# Reshaping a minibinder for the universal stress protein UspA

The target, UspA from Roseateles (possibly a single domain of it): MYAKILVPVDGSPTSNAGLAEAIRLAKLSGGEIQLLHALDLQAFAMMSSAGLGITPDNFEQIRGAGRKVLDDAAAQVTAAGIAVTTQLSESLASRVSDLVTEACRAWGGEVIVLGTHGRRGFSRALLGSDAELIVRYAEVPVLLVRGPKVD

The starting design, a minibinder of 68 residues: MKLKFSVEEDEDGIVWIFQRLPNGSILAHTARLENPGVIRLIDEDGNEYEFYYSSSNDLFNKLKKEIQ

The predicted pose of the binder on its target:
């Protein structure tokens, strides 16, 4: 039960809180983790078309930064003794929620773990837009993990 | 042991269930109109409870009885 755990990561303290809880869950279930990081290629494409000095080398730096986010997260999972795979998503046309739910379906994930800002109550209205869409369209449960409070 | 969760139905007939866990995390589920299925809720002691349903309306009615 909950042996295949999908964890979107972006290197933030909020996503790190989600990752920590996912590792704890994997230890309990004897499960494995797939890490997902989505590159914002729409912003990159818009900056390039505007002549803002975006080059193939700059794109590789953005991709390299995204790979580092995944590698750093994967090292934490491996250090905990948990099997891990990574996926770097480079789609131009998809929202983050679409990327997350499709990756989960394609991999056969059983739960998605998301870090969120602190939440109060049990209400759909308290979700951020990406989290709401993920919960709405995921075919599996979503574990919402409170990250550190800011502001 | 009592289950602690909230349940909502949206305009499209999707049922949303939020369960607060002892560590403050929230386990969220949705159920859709046209798909039978099962929702698993966890009490404060980690015991699992399964709710089989034939539709989102069936699930909503079953869960409303559990809240009362």

The site on the target ran along a largely hydrophobic strand, V142 to R146, with P141 just before it. Nearby lay the target's F122, S123, R124 and L127, and a helix carrying E132, V135, R136 and Y137. The binder's third strand paired with the target strand through backbone hydrogen bonds, while side chains from its first and second strands reached across the rest of the site.

Each round made one or more replacements in the parent, meaning the best binder design up to that point. The structures and binding effects described here may be plausible, but all were computed and none was measured.

## Round 1: Position 18

The bottom line on F to W at position 18 was that predicted binding stayed about the same. On the binder's second strand, F18 had rested against target F122, S123, R124 and L127. Tryptophan traded F122 for target L144, and binder R20 also lost touch with F122. The larger ring seemed to redistribute contacts without a net gain, and the parent stayed.

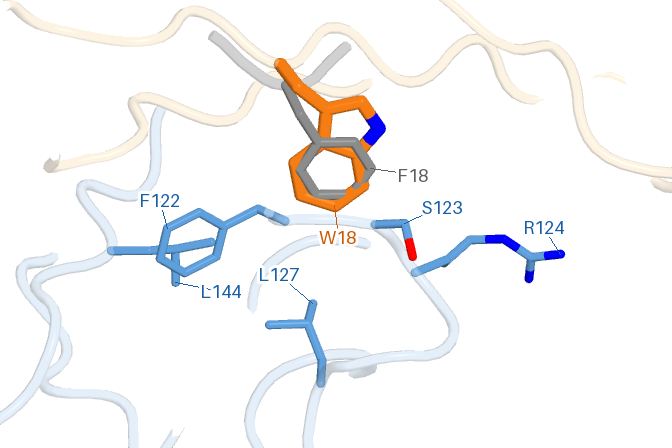
F to W at position 18, with the old side chain in gray, the new one in orange, and target F122, S123, R124, L127 and L144 in blue. Here and below, any dashes link polar atoms that lie close in one sampled model; some don't hold up in repeat predictions, and the text doesn't count them.

## Round 2: Positions 10, 12, 28 and 40

Compared with the parent, D to N at positions 10 and 12, A to L at position 28 and R to G at position 40 gave far worse predicted binding. Binder D10 and D12 had formed salt bridges with target R136, A28 had lain against target V135 within the strand pairing, and R40 had no stable contact. The variant could not be placed reliably on the target, so lost charge and crowding by leucine were only possible causes.

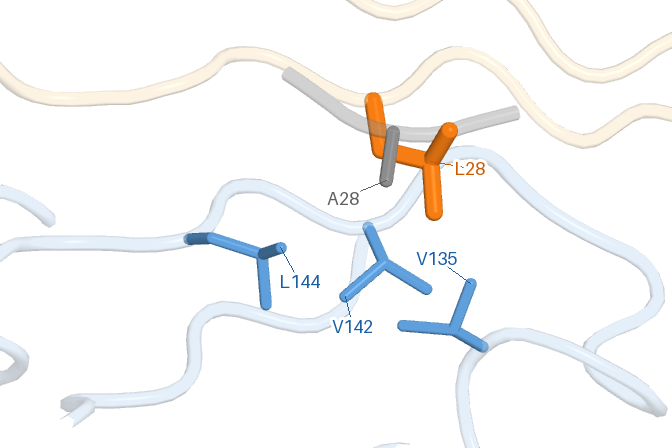
A to L at position 28, with target V135, V142 and L144.

## Round 3: Position 50

According to the structural model, E to D at position 50 increased binding to the target. This shortened a side chain on the binder's fifth strand while preserving its charge. Neither version made lasting contact with the target, so the contacts did not explain the gain. D50 was carried forward.

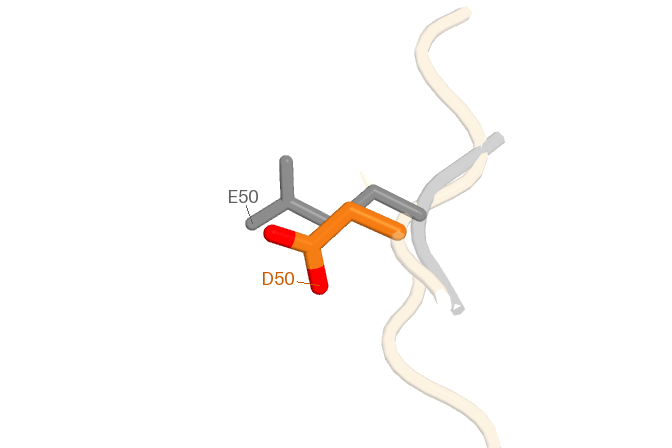
E to D at position 50, with no target residue near enough to draw.

## Round 4: Position 20

Against the parent, R to E at position 20 likely tied on predicted binding. On the second strand, binder R20 had leaned on target F122 while sitting near the like charge of target R146. Glutamate only grazed R146, and the backbone of binder G24 gained a hydrogen bond to that arginine. Relief from repulsion may have offset the lost packing. The parent kept R20.

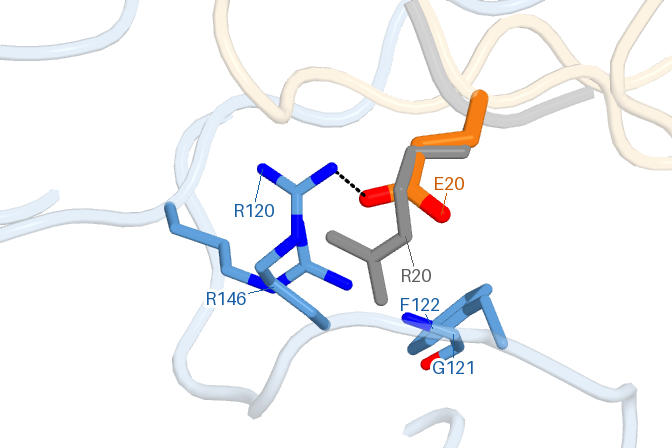
R to E at position 20, with target R120, G121, F122 and R146.

## Round 5: Position 16

The verdict on W to T at position 16 was poorer predicted binding. From the second strand, binder W16 had spread across target R124, E132, V135 and R136. Threonine offered just a hydrogen bond to R124, and binder T30 lost its packing against V135. A small polar group apparently could not stand in for the broad ring.

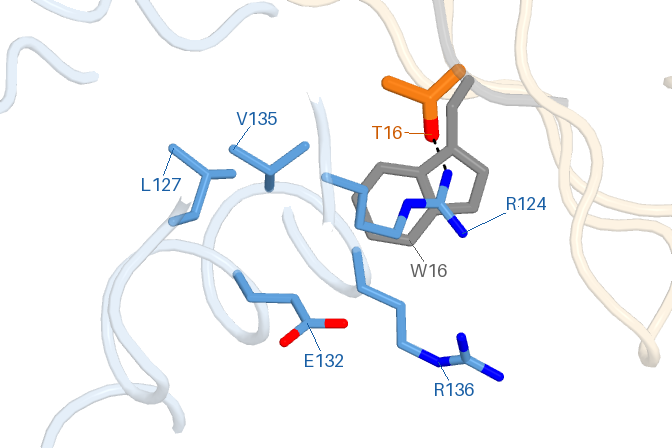
W to T at position 16, with target R124, L127, E132, V135 and R136.

## Round 6: Positions 6, 12, 26 and 30

Together, S to N at position 6, D to S at position 12, I to F at position 26 and T to R at position 30 were predicted to bind far worse than the parent. Binder S6 and T30 had hydrogen-bonded to the target backbone, D12 had paired with target R136, and I26 had nestled against target F122 and L144. No dependable bound arrangement emerged, and no single replacement could be blamed.

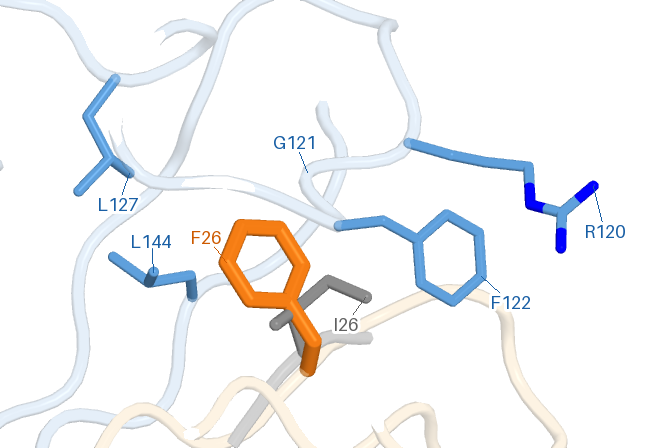
I to F at position 26, with target R120, G121, F122, L127 and L144.

## Round 7: Positions 14 and 35

In the structural model, I to T at position 14 with N to R at position 35 increased binding. On the second strand, threonine only brushed target R136, where isoleucine had packed. Loop position 35 had no firm contact before or after. Binder T30 gained packing against R136, while binder R32 lost its hydrogen bond to that residue's backbone. These exchanges gave no clear reason for the gain, but both replacements joined the parent.

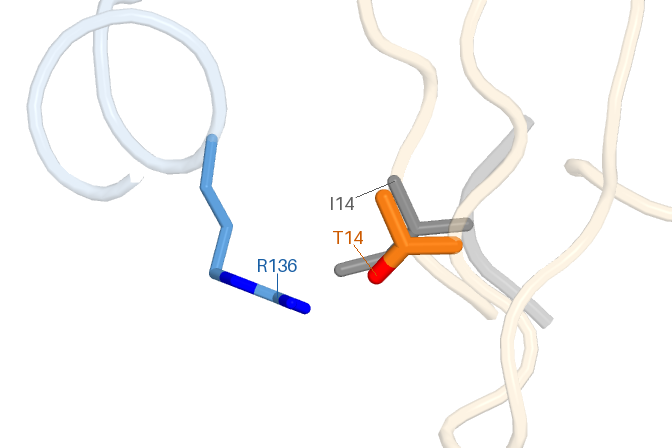
I to T at position 14, with target R136.

## Round 8: Position 16

Against the parent, W to I at position 16 likely lost on predicted binding. Isoleucine still reached target R124, V135 and R136, but not E132. Binder E8 and D10 gained contacts, whereas binder T30 loosened its hold on the helix and L27 left target P141. Hydrophobicity alone seemed insufficient without tryptophan's size and flat shape.

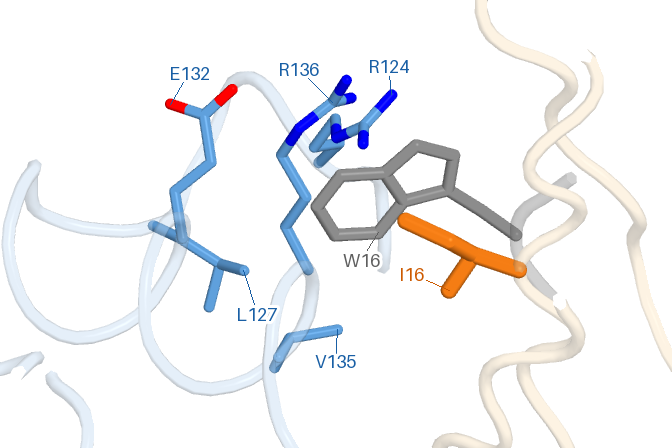
W to I at position 16, with target R124, L127, E132, V135 and R136.

## Round 9: Position 20

The bottom line on R to E at position 20, now in a newer parent, was essentially unchanged predicted binding. Glutamate gave up target F122 and formed a salt bridge with target R146, while binder R35 paired with target E139. Salt bridges often yield little because charged groups must shed water to form them, which may have applied here. The replacement was not kept.

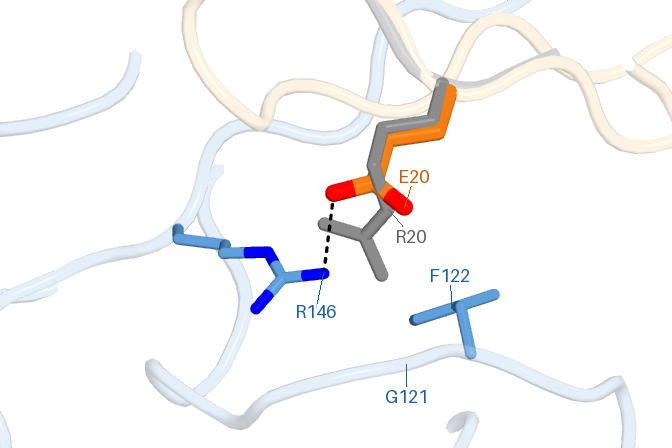
R to E at position 20, with target G121, F122 and R146.

## Round 10: Positions 12, 18, 20 and 26

Next to the parent, D to T at position 12, F to Y at position 18, R to Y at position 20 and I to M at position 26 came out worse in predicted binding. Binder T12 lost the salt bridge to target R136, and Y18 exchanged its packing for a hydrogen bond to the backbone of target R124. Binder Y20 scarcely met target F122, and M26 kept the strand pairing but stopped packing against target L144. Thinner nonpolar contact was a plausible contributor.

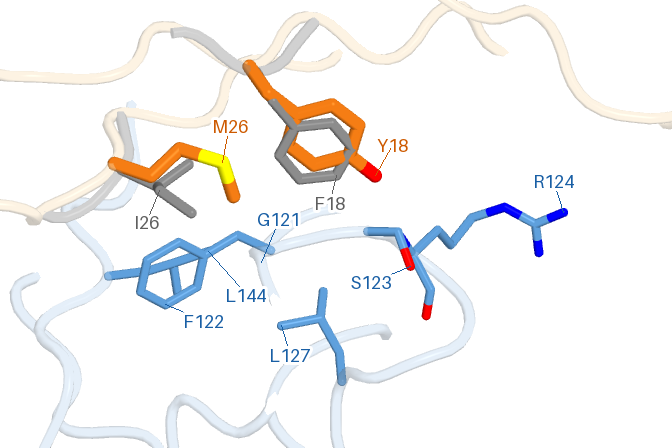
I to M at position 26 and F to Y at position 18, with target F122, S123, R124, L127 and L144.

## Round 11: Positions 6, 20, 23 and 29

According to the model, S to I at position 6, R to E at position 20, N to S at position 23 and H to Q at position 29 increased binding. Position 6 skimmed target F122 both before and after, and position 29 stayed against target P141. Binder E20 left F122 for a faint contact with target R146, S23 lost the hydrogen bond to target E21, and F18 slipped off target S123. The contacts did not account for the improvement. All four replacements were carried forward.

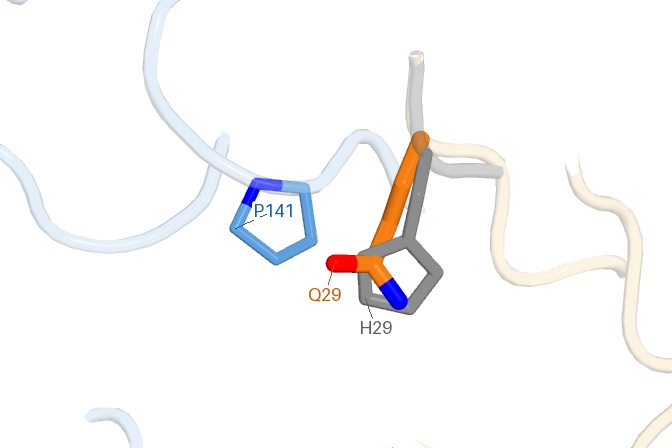
H to Q at position 29, with target P141.

## Round 12: Position 19

Against the parent, Q to N at position 19 likely won on predicted binding. This second-strand residue had no consistent target contact in either form. However, binder F18 gained packing against target S123 and L127, and binder I6 against S123, while T14 lost a hydrogen bond to target R136. The shorter side chain may have helped its neighbors settle. N19 entered the parent.

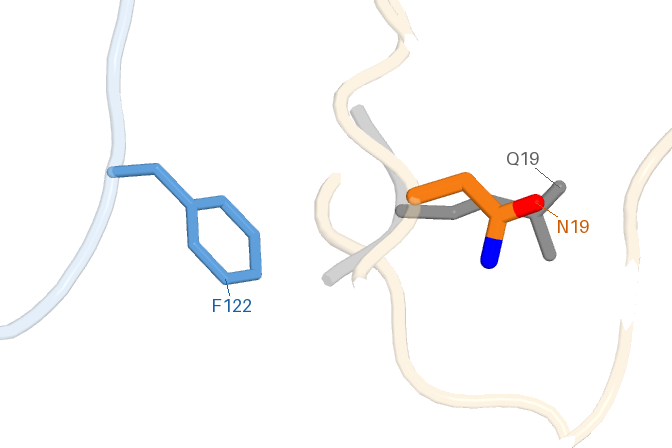
Q to N at position 19, with target F122.

## Round 13: Position 16

For W to T at position 16 in this parent, the upshot was poorer predicted binding. Tryptophan's wide footprint shrank to a glancing touch on target V135. Binder F18 picked up V135 and E8 met target R124, but binder A28 and T30 lost contacts. As in round 5, the ring appeared to support the surrounding interface too.

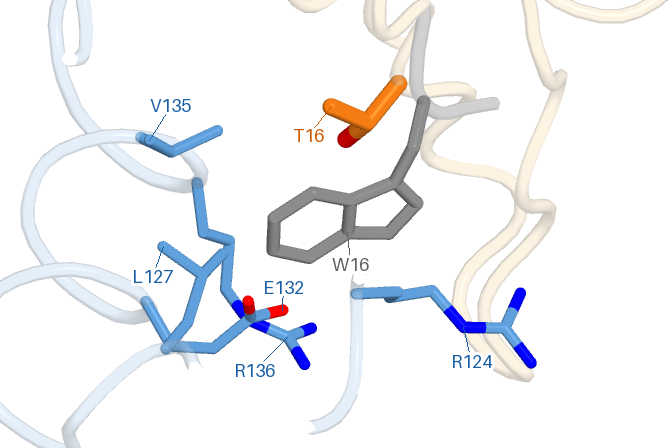
W to T at position 16, with target R124, L127, E132, V135 and R136.

## Round 14: Positions 25, 27, 32 and 40

Relative to the parent, S to R at position 25, L to A at position 27, R to A at position 32 and R to Q at position 40 made predicted binding far worse. On the third strand, binder R25 gained a salt bridge to target E21 but left target V145, and A27 lost leucine's snug fit against target P141 and L143. Positions 32 and 40 gave up only marginal contacts. The binder shifted on the target, perhaps because it covered the hydrophobic strand less well.

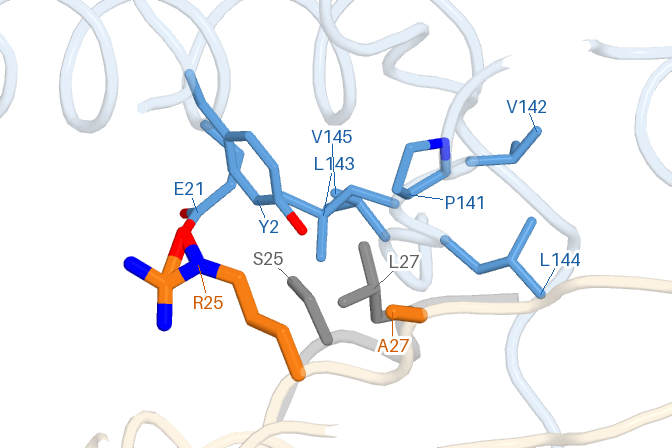
S to R at position 25 and L to A at position 27, with target Y2, E21 and P141 through V145.

## Round 15: Positions 8, 12, 25 and 27

In the structural model, E to M at position 8, D to F at position 12, S to N at position 25 and L to K at position 27 greatly decreased binding. Binder M8 lost the hydrogen bond to the backbone of target R124, while position 12 remained peripheral. Binder N25 and K27 gained hydrogen bonds to target E21 and Y2, respectively, but K27 no longer covered target L143. The new polar contacts apparently could not repay the losses.

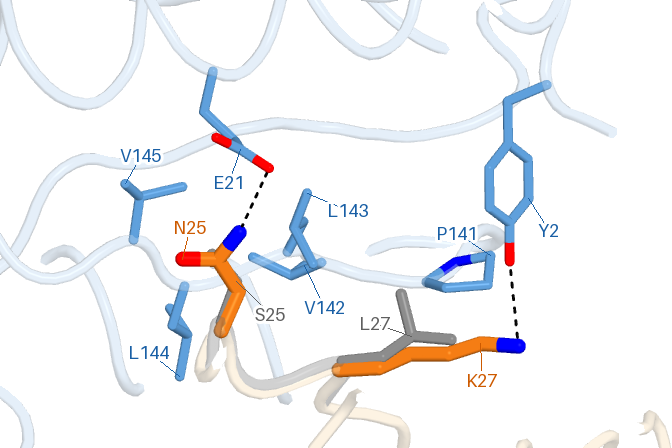
S to N at position 25 and L to K at position 27, with target Y2, E21 and P141 through V145.

## Round 16: Position 29

Against the parent, Q to H at position 29 likely tied on predicted binding. Both residues rested on target P141, although binder A28 lost its packing against target L144. This reversal suggested that glutamine alone had not driven the gain in round 11. Q29 stayed.

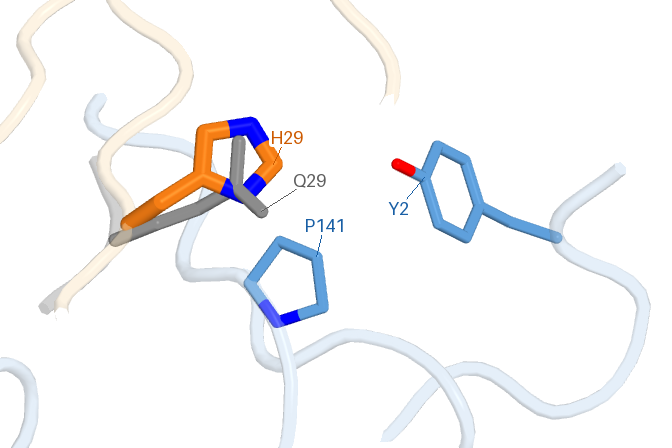
Q to H at position 29, with target Y2 and P141.

## Round 17: Positions 6, 18, 26 and 48

The bottom line on I to H at position 6, F to E at position 18, I to F at position 26 and E to F at position 48 was poorer predicted binding. Binder H6 left target S123, E18 retained only target F122, and F26 lost side-chain contact with target L144. On the fifth strand, F48 lost a hydrogen bond to the backbone of target M1. A new salt bridge from binder E8 to target R124 seemed too little compensation.

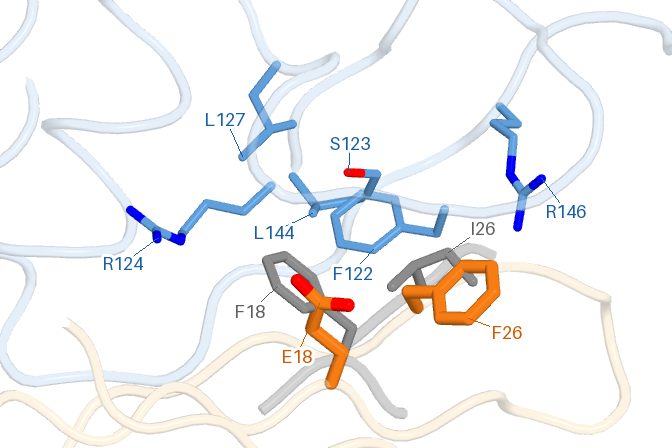
I to F at position 26 and F to E at position 18, with target F122, S123, R124, L127, L144 and R146.

## Round 18: Positions 16, 25, 30 and 48

Compared with the parent, W to R at position 16, S to L at position 25, T to I at position 30 and E to W at position 48 gave far worse predicted binding. Binder R16 paired with target E132 but sat near the positive charge of target R136. Binder I30 and W48 lost hydrogen bonds to the target backbone, and I6 and F18 lost packing. Together these changes probably outweighed new contacts from binder L25 to target E21 and binder D10 to target R124.

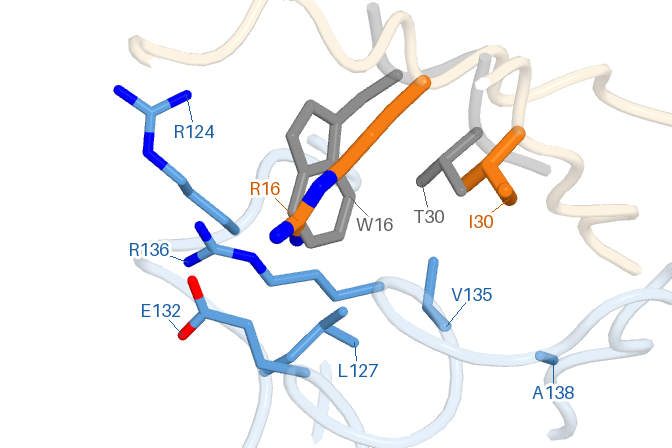
W to R at position 16 and T to I at position 30, with target R124, L127, E132, V135, R136 and A138.

## Round 19: Positions 6 and 10

According to the model, I to M at position 6 with D to W at position 10 decreased binding. On the first strand, methionine preserved contact with target S123, while tryptophan lay against target R124 in place of aspartate's salt bridge to target R136. Binder T30 also lost its hydrogen bonds to the helix backbone. Position 10 looked the likelier cause, though it was not changed alone.

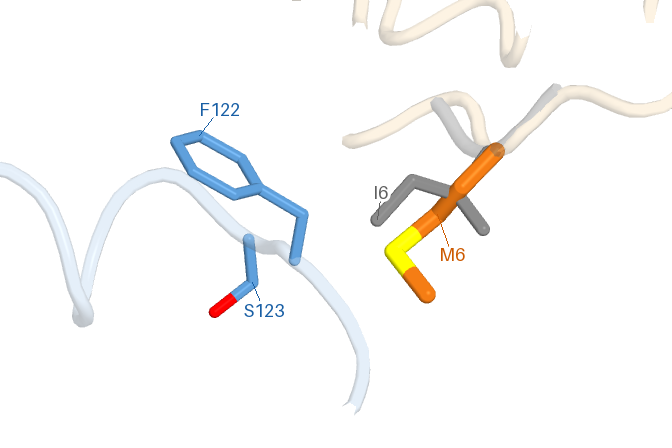
I to M at position 6, with target F122 and S123.

## The final design and what this target wants

The best design came from round 12: MKLKFIVEEDEDGTVWIFNELPSGSILAQTARLERPGVIRLIDEDGNEYDFYYSSSNDLFNKLKKEIQ

It carried I6, T14, N19, E20, S23, Q29, R35 and D50 as replacements. Its interface was modelled with confidence, and its predicted binding was far better than the starting design's.

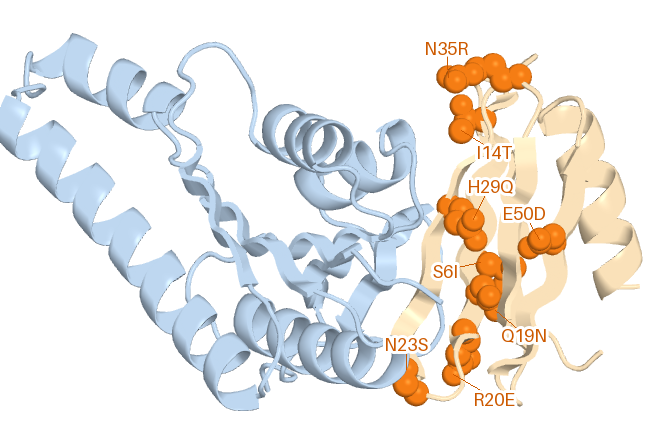
The final complex, with the target in pale blue, the binder in pale orange and side chains that differ from the start as orange spheres.

The predictions favored a binder strand paired with the target's V142 and L144, with nonpolar I26, L27 and a small A28 covering that surface. Beside it, they favored tryptophan at binder position 16, spanning target R124, E132, V135 and R136. This was the best-isolated preference, since threonine and isoleucine each fell short. Position 18 accepted either phenylalanine or tryptophan.

Around that core, the favored design used binder E8, T30 and E48 to hydrogen-bond to the target backbone, and an acidic D10 to meet target R136. The evidence for these, as for positions 26 to 28, came from combined replacements. Positions 20 and 29 were more tolerant, and the shorter N19 and D50 helped without steady target contact.

The predictions argued against shrinking W16, putting charge at positions 16, 18 or 27, or giving up hydrophobic coverage in exchange for polar contacts at the rim.